A sheet of β-strands gives a binder little to grip. At this site on the phenylacetic acid degradation protein from Bacteroidota, small valine and threonine side chains lay among charged ones, with a helix on one side and a lysine-bearing loop on the other. The chemical problem was to cover the nonpolar surface closely without leaving charges or backbone groups deprived of both water and a partner.

Target sequence: MEDRLKRLEQILKKDRFANHNEIRLVSVGIGTAVAEMPVSEKHLNGVNIIQGGALFTLADFAFAAASNSHGRIAVATQANITFFKGISSGKLTAVAKELNSGKTLSHYSVDIVDEKGVKIAYFTGAAFLKGEY

Starting minibinder sequence: SSYDDKSPEEKQQMVDEYAALVDELIANGDRDRLEVIAFILLVLGQYSPDLQRIYKKADAFLNQ

This is the structural model for those sequences.
């Protein structure tokens, strides 16, 4: 089990899109993950607030970490994000939490907060569980 | 990078920042923010006794 989490961390470190966005995995556990992303100019939209796609990418990365933590391949089938607040700087933390895991489907939430714990976005995702890896 | 890849200085700064944040949220009675922060600390505390102690402080307040 610990070896599987180490392998998952190694696979997630190779995510080129996440690396381009400076998303870093801080921790992964069984059904949980913490990731962070510093906000810089490349993440901002035309009115200088964080781009919704950047928030989605951070949440999806944390969701992928948490959903793949059980030793089965998890393939995302649905995702939803709600944006609460715009920001232009600082560091965001995403924490993924398993809501439910059945035989073939699992469900996760991701909270994105700023450095003060202010809620920035909320993500829910569903994954289809395939064979072991 | 995982928590283990952080320097001792980065780890200590993280501990100091979360300790201060938890104290502030408790002082203000901001249970909603504290709940999210506590869960982050629960996940991170598996790697750090210092972060685990901060988690326990937050959790104790939330269960009052």
């Amino acid at each position: 089990m610990e070896d599987r989490l180490k392998r998952l961390e190694q696979i997630l470190k190779k995510d080129r899109f996440a690396n381009h966005n400076e998303i870093r995995l801080v921790s992964v556990g069984i059904g949980t993950a913490v990731a962070e992303m510093p906000v810089s100019e490349k993440h901002l939209n035309g009115v200088n607030i964080i781009q919704g796609g950047a928030l989605f990418t951070l949440a999806d990365f944390a969701f992928a970490a948490a959903s793949n933590s059980h030793g089965r391949i998890a393939v995302a089938t649905q995702a939803n994000i709600t944006f609460f607040k715009g920001i232009s700087s600082g560091k965001l933390t995403a924490v993924a939490k398993e809501l439910n895991s059945g035989k073939t489907l699992s469900h996760y939430s991701v909270d994105i907060v700023d450095e003060k714990g202010v809620k920035i976005a909320y993500f829910t995702g569903a994954a289809f569980l395939k064979g072991e890896y | 990078s995982s928590y283990d890849d952080k320097s001792p200085e980065e780890k200590q700064q993280m501990v100091d920042e979360y300790a201060a944040l938890v104290d502030e949220l408790i002082a203000n009675g901001d249970r909603d923010r504290l709940e999210v922060i506590a869960f982050i600390l629960l996940v991170l505390g598996q790697y750090s006794p210092d972060l685990q102690r901060i988690y326990k402080k937050a959790d104790a307040f939330l269960n009052q």

All structures here were modelled, and each effect on binding was predicted by evaluating those models rather than measured.

The starting binder, 64 residues long, laid its second helix across the target's strands, while its first helix met target Lys116. Its N-terminal loop hydrogen bonded to the backbone of target Leu25 and Val26, and formed salt bridges from binder Asp5 to target Lys13 and from binder Lys6 to target Glu36. Each step made a mutation in the running best, initially this design, and was compared with it.

## Step 1: Q52N

The mutation Q52N, in the binder's third helix, was predicted to be neutral. Neither glutamine nor asparagine made a lasting contact with the target, so shortening the side chain while keeping its amide left the interface with little to register. The running best was unchanged.

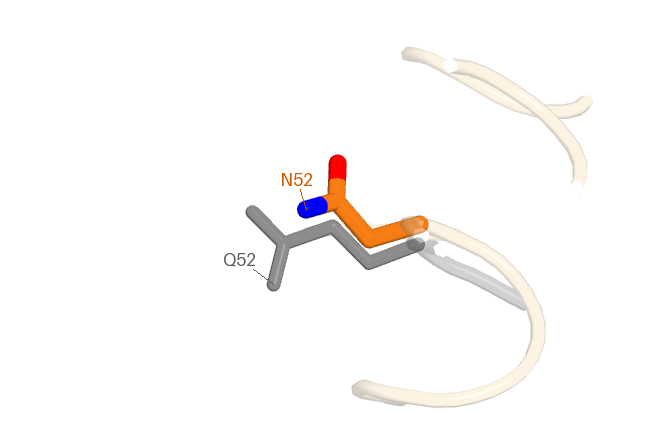
Close-up of Q52N, with the old side chain gray and the new one orange; target residues, blue in these close-ups, are too distant to be drawn here. Each close-up shows one of several predicted models, with close polar atoms joined by dashes; the text goes by what most predictions agree on, which may be fewer bonds.

## Step 2: L25F

In the first helix, L25F was predicted to be deleterious and was not kept. Binder Leu25 had only grazed target Lys116, yet with phenylalanine the complex could not be modelled with confidence. The larger, rigid ring may have disturbed packing within the binder, although no reliable structure was available to show this.

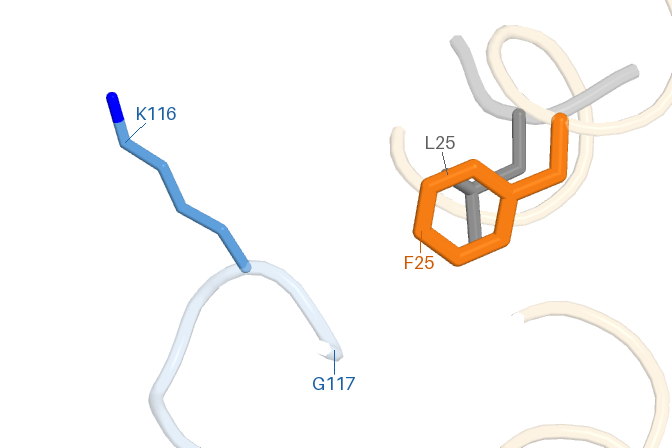
The L25F mutation beside target Lys116 and Gly117.

## Step 3: R33N

A deleterious effect was also predicted for R33N, in the second helix. Binder Arg33 had rested against target Gly117 and Val118, and the asparagine variant had no dependable binding pose. Arginine offers a long, flexible hydrocarbon stem as well as a charge, and asparagine probably could not cover the loop in the same way. Arginine stayed.

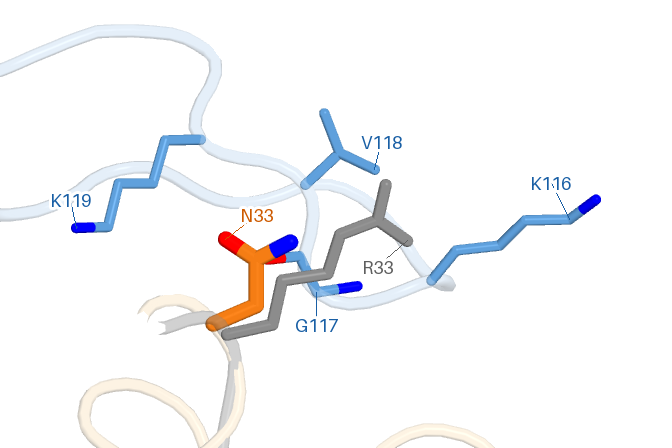
The R33N mutation near target Lys116, Gly117, Val118 and Lys119.

## Step 4: I40L

Although it merely exchanged isomers in the second helix, I40L was predicted to be deleterious. Leucine met the same target residues as isoleucine: Val34, Thr93 and Val95. The differences lay elsewhere. Binder Leu44 lost its packing against target Val26 and Val34, and binder Lys6 lost its salt bridge to target Glu36.

New hydrogen bonds, from binder Arg33 to the target Lys116 backbone and from binder Tyr47 to target Ser27, did not compensate. Isoleucine branches closer to the backbone than leucine, and that shape may have seated the helix better. It was retained.

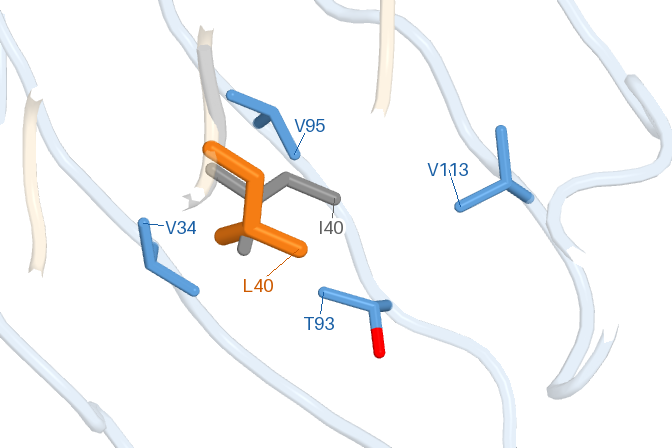
The I40L mutation among target Val34, Thr93, Val95 and Val113.

## Step 5: R33Y

R33Y was predicted to be strongly deleterious. As with asparagine, the arginine's contacts with target Gly117 and Val118 gave way to a complex whose arrangement was uncertain. Bulk alone was evidently no substitute. Together, the two variants suggested a need for arginine's flexible reach, its charge, or both, and it remained in place.

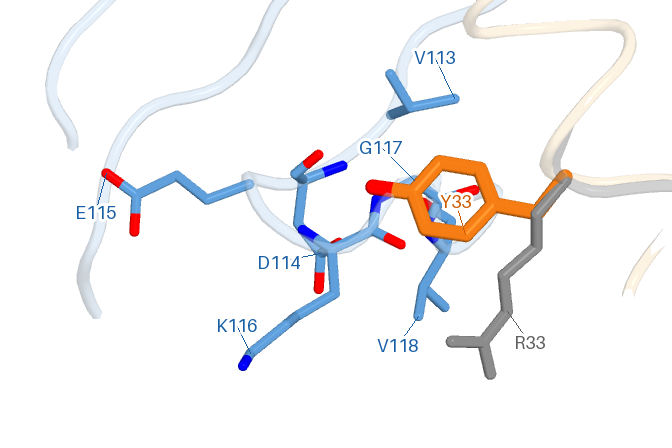
The R33Y variant laid onto the earlier pose, with target residues Val113 through Val118.

## Step 6: E24Q

Removing a charge from the first helix with E24Q was predicted to be neutral. Binder Glu24 had brushed target Lys116, whereas glutamine made no steady contact. The model also lost the salt bridge from binder Lys6 to target Glu36 and the contact of binder Leu44 with target Val26, which suggested that neither was decisive by itself. The mutation was not carried forward.

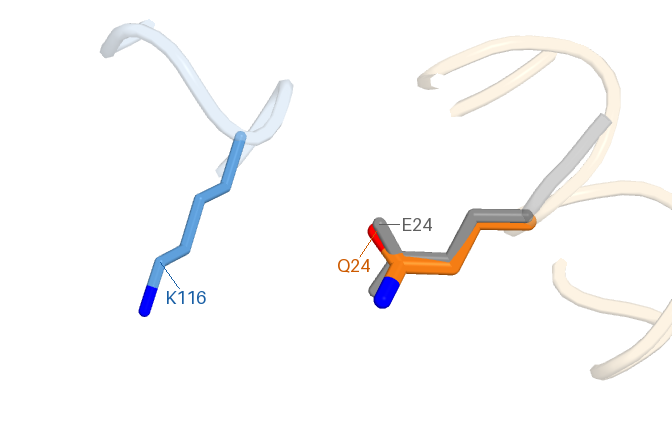
The E24Q mutation opposite target Lys116.

## Step 7: L42K

L42K, in the second helix, was predicted to be beneficial, and the variant became the running best. Neither leucine nor lysine held a contact with the target, so the contacts did not explain the gain. Lysine is well suited to a helix surface facing water, and it may have relieved an exposed nonpolar patch or improved the binder's charge balance.

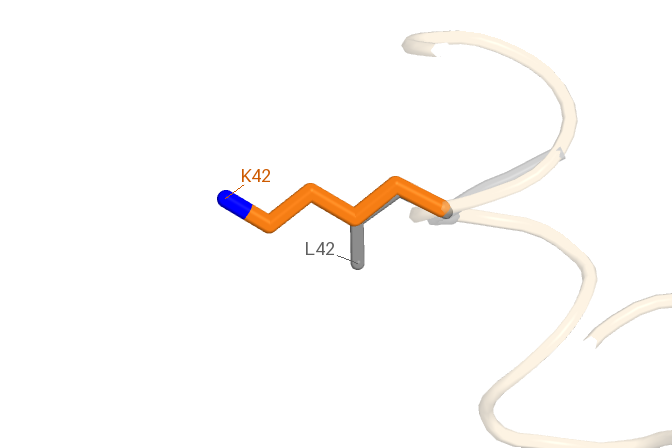
The L42K mutation, with no target residue near enough to be drawn.

## Step 8: Q52N

Made again in the design carrying Lys42, Q52N was once more predicted to be neutral. Binder position 52 remained clear of the target. Elsewhere, binder Lys6 came near the like charge of target Arg24, with no evident net cost. Gln52 was kept.

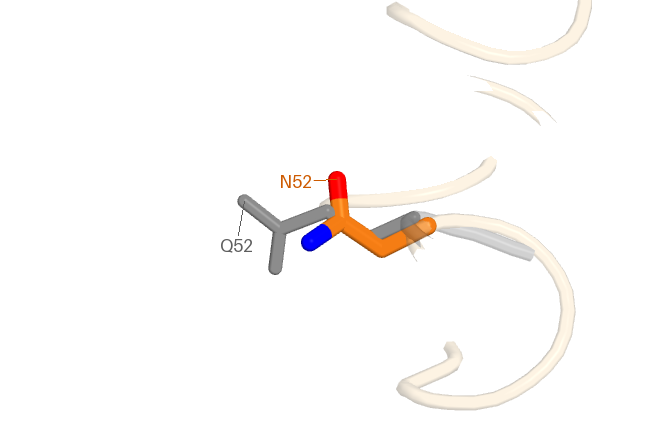
The Q52N mutation in the Lys42 design, again with no target residue in range.

## Step 9: L25D

The prediction for L25D was strongly deleterious, and the variant was discarded. An acid near target Lys116, which binder Leu25 lightly touched, might have been expected to form a salt bridge, but no trustworthy pose emerged. Aspartate is poor both at forming helices and at nonpolar packing. With the phenylalanine result, this suggested that a leucine-sized aliphatic side chain helped hold the binder in shape.

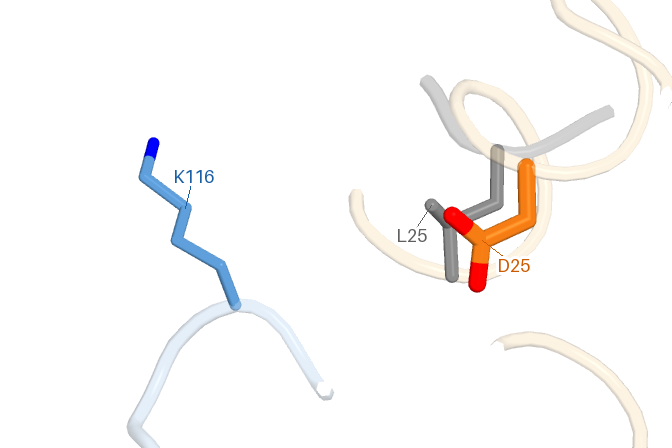
The L25D mutation near target Lys116.

## Step 10: I40S

I40S was likewise predicted to be strongly deleterious. Binder Ile40 had covered target Val34, Thr93 and Val95. With serine, the binder adopted a different pose, in which the new residue hydrogen bonded to target Gln78. A small polar side chain presumably could not hold the helix on the original nonpolar patch. Read alongside I40L, the result indicated that both size and shape mattered, and Ile40 stayed.

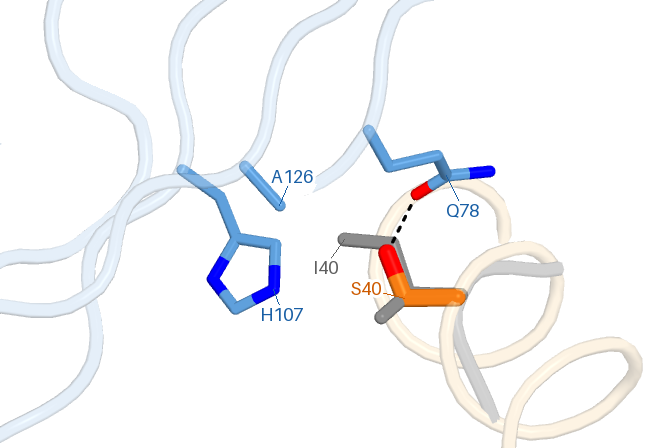
The I40S mutation, with the old binder laid onto the new pose near target Gln78, His107 and Ala126.

## Step 11: F39H

At the neighboring position, F39H was predicted to be neutral. Binder Phe39 had packed against target Thr32, Val95 and Lys97, and histidine kept Val95 and Lys97 while giving up Thr32. A smaller, more polar ring thus seemed adequate, perhaps because this part of the surface mixed nonpolar and charged groups. With no gain, the running best kept phenylalanine.

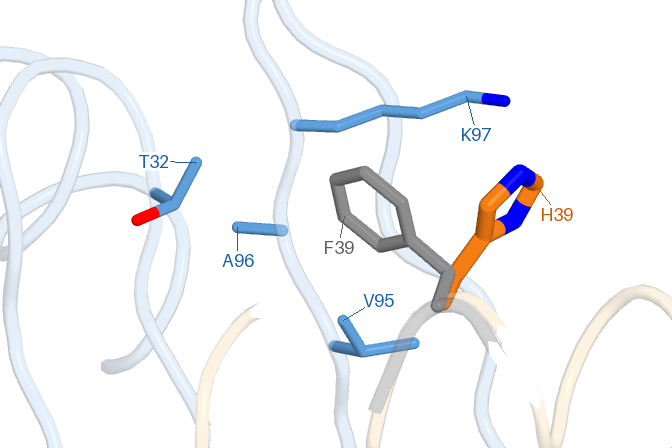
The F39H mutation against target Thr32, Val95, Ala96 and Lys97.

## Step 12: Y18K

The first-helix mutation Y18K was predicted to be deleterious and was set aside. Binder Tyr18 had made only marginal contact with target Thr93. Lysine instead hydrogen bonded to the backbone of target Glu115, and the pose shifted. Binder Arg33 gained a hydrogen bond to the target Lys116 backbone, and binder Phe39 reached target Val34.

The N-terminal loop, however, lost the backbone hydrogen bond from binder Tyr3 to target Val26, along with its salt bridges to target Lys13 and Glu36. The tyrosine ring may have helped position the binder so that both sides of the site were engaged.

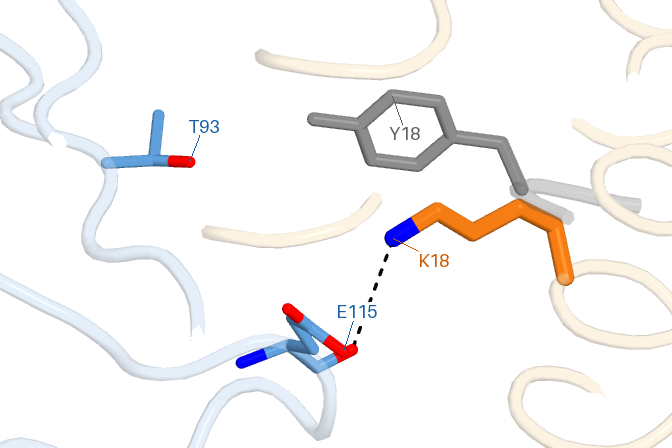
The Y18K mutation with target Thr93 and Glu115.

## Step 13: L21N

A strongly deleterious effect was predicted for L21N, one helical turn further along. Binder Leu21 had packed against target Lys116, whose hydrocarbon stem can serve as a nonpolar surface. Asparagine hydrogen bonded to that lysine and to the target Glu115 backbone, and binder Glu24 gained a salt bridge to the same lysine.

Meanwhile, binder Val36 lost contact with target Asp111, and binder Phe39 with target Thr32. Exposed polar bonds must compete with water, so they probably repaid little of the lost packing. Leu21 was retained.

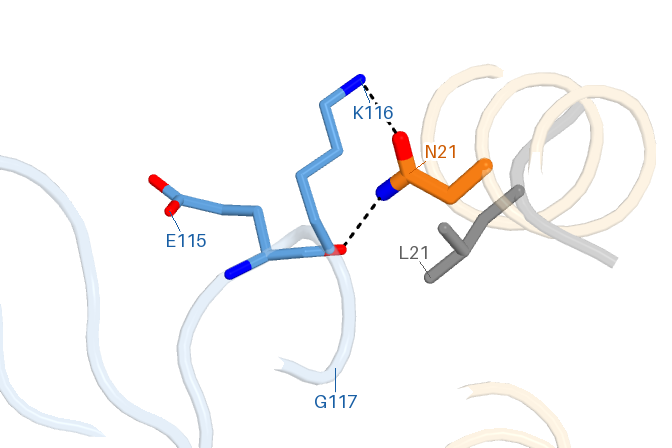
The L21N mutation beside target Glu115, Lys116 and Gly117.

## Step 14: Y3R

In the N-terminal loop, Y3R was predicted to be deleterious. Binder Tyr3 had formed a backbone hydrogen bond with target Val26, but arginine held no stable contact, and binder Tyr47 also lost its packing on target Ser27. Arginine has the same backbone groups as tyrosine, so the ring probably helped to hold them against the target strand. The mutation was dropped.

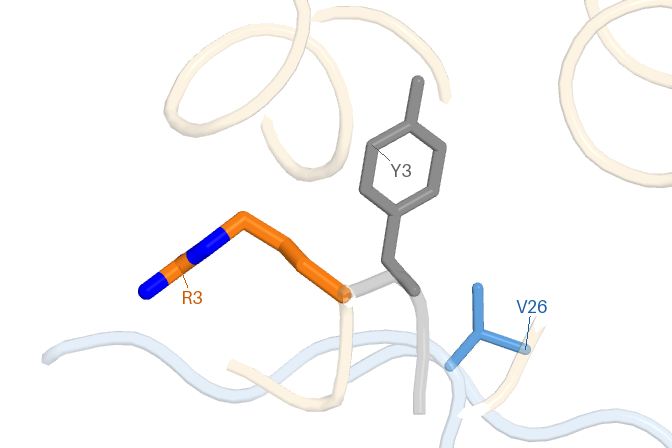
The Y3R mutation next to target Val26.

## Step 15: Y47K

Y47K, in the second helix, was predicted to be beneficial and joined L42K in the running best. Binder Tyr47 had packed on target Ser27 and hydrogen bonded to the backbone of target Val28. Lysine only skimmed target Glu9 and Ser27, so the gain came despite looser contact. A flexible positive side chain near the glutamate may have suited this polar rim better than a bulky ring, though no salt bridge was seen.

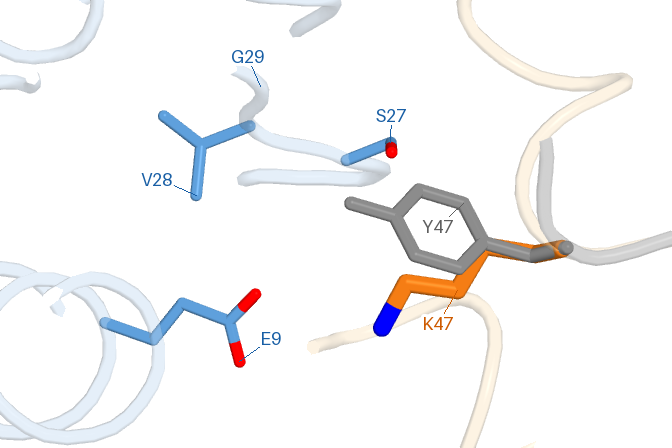
The Y47K mutation near target Glu9, Ser27, Val28 and Gly29.

## Step 16: Y18S

Y18S was predicted to be deleterious, leaving the running best unchanged. The light touch of binder Tyr18 on target Thr93 disappeared, which by itself hardly explained the cost. Since a long charged residue and a small neutral one had both fared worse, the ring probably had a supporting role, perhaps in packing the binder's helices together.

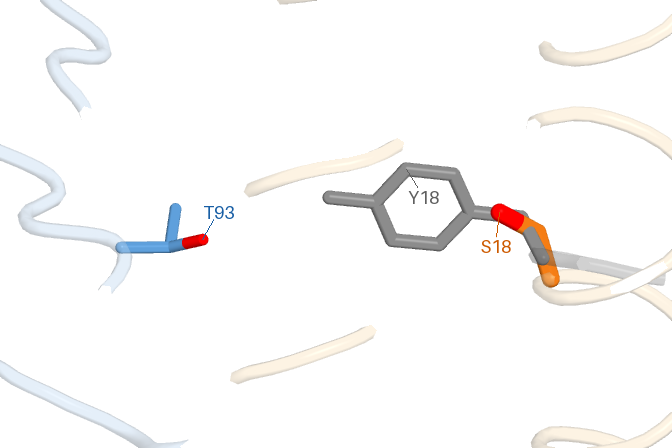
The Y18S mutation opposite target Thr93.

## Step 17: M14E

For M14E, in the first helix, the predicted effect was again deleterious. Binder Met14 had lain just within reach of target Val26 and Glu36. The replacement put a carboxylate close to that of Glu36, probably causing repulsion where the uncharged methionine had caused none. Methionine was kept.

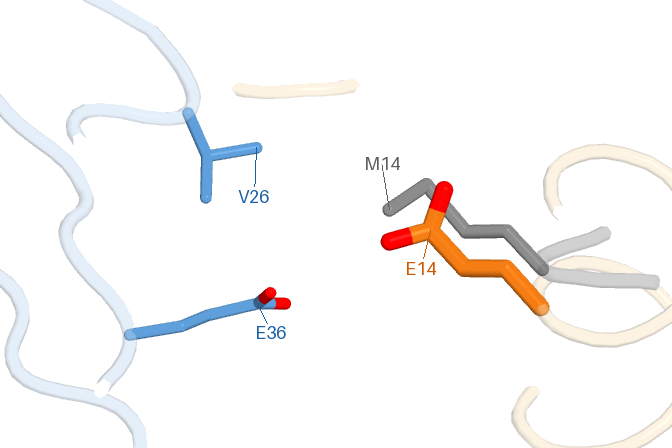
The M14E mutation beside target Val26 and Glu36.

## Step 18: S2L

The loop mutation S2L was predicted to be strongly deleterious and was not adopted. Leucine preserved the backbone hydrogen bond that binder Ser2 had made with target Leu25, and added packing against target Glu9, Lys13 and Leu25. Binder Tyr3, however, lost its packing on target Val26. The larger side chain may have crowded its neighbor or shielded charged groups from water, but the contacts did not fully account for so large a penalty.

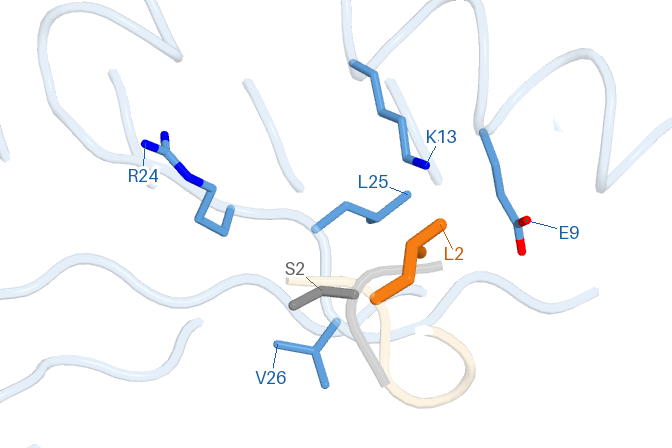
The S2L mutation among target Glu9, Lys13, Arg24, Leu25 and Val26.

## Step 19: Q46Y

Q46Y, in the second helix, was predicted to be deleterious. Binder Gln46, which had hydrogen bonded to target Ser27 in the starting design, only grazed target Gly29 in the running best. Tyrosine found no steady contact, and so probably added exposed aromatic surface with nothing to cover. Glutamine stayed.

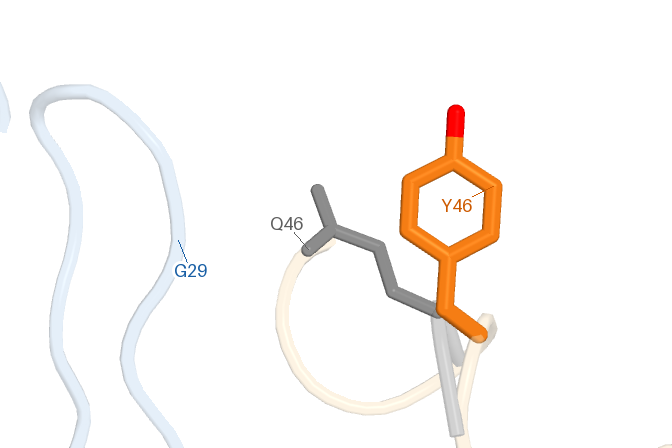
The Q46Y mutation near target Gly29.

## The resulting design

The overall best design carried L42K and Y47K. It was predicted to be far better than the start, and its interface was modelled with confidence.

Final sequence: SSYDDKSPEEKQQMVDEYAALVDELIANGDRDRLEVIAFILKVLGQKSPDLQRIYKKADAFLNQ

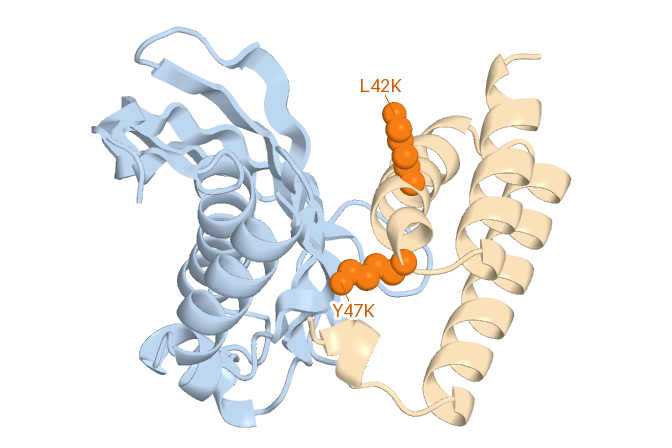
The whole final complex, with the target pale blue, the binder pale orange and the side chains that differ from the start shown as orange spheres.

## What the predictions favor

The predictions favored a closely fitted nonpolar helix face over the target's strands. Binder Ile40 covered target Val34, Thr93 and Val95, and even leucine was an inferior substitute. Around it, the untested Val36, Ile37, Val43 and Leu44 completed the face, while position 39 accepted either phenylalanine or histidine. At the target's loop, the preferred binder residues were Leu21 against Lys116 and the long, flexible Arg33 against Gly117 and Val118.

On the other side, the models favored a small Ser2 and an aromatic Tyr3 in the binder, pairing with the backbone of target Leu25 and Val26. Binder Ser1 added hydrogen bonds to target Glu9 and Val26, and binder Asp5 paired with target Lys13. Binder Tyr18 and Leu25 were worth keeping despite their slight contacts, and lysine was preferred at the peripheral positions 42 and 47.

The predictions disfavored an acid beside target Glu36, added bulk at binder positions 2 and 46, and polar replacements for binder Leu21, Leu25 or Ile40. Above all, they argued against gaining new hydrogen bonds at the expense of well-fitted packing.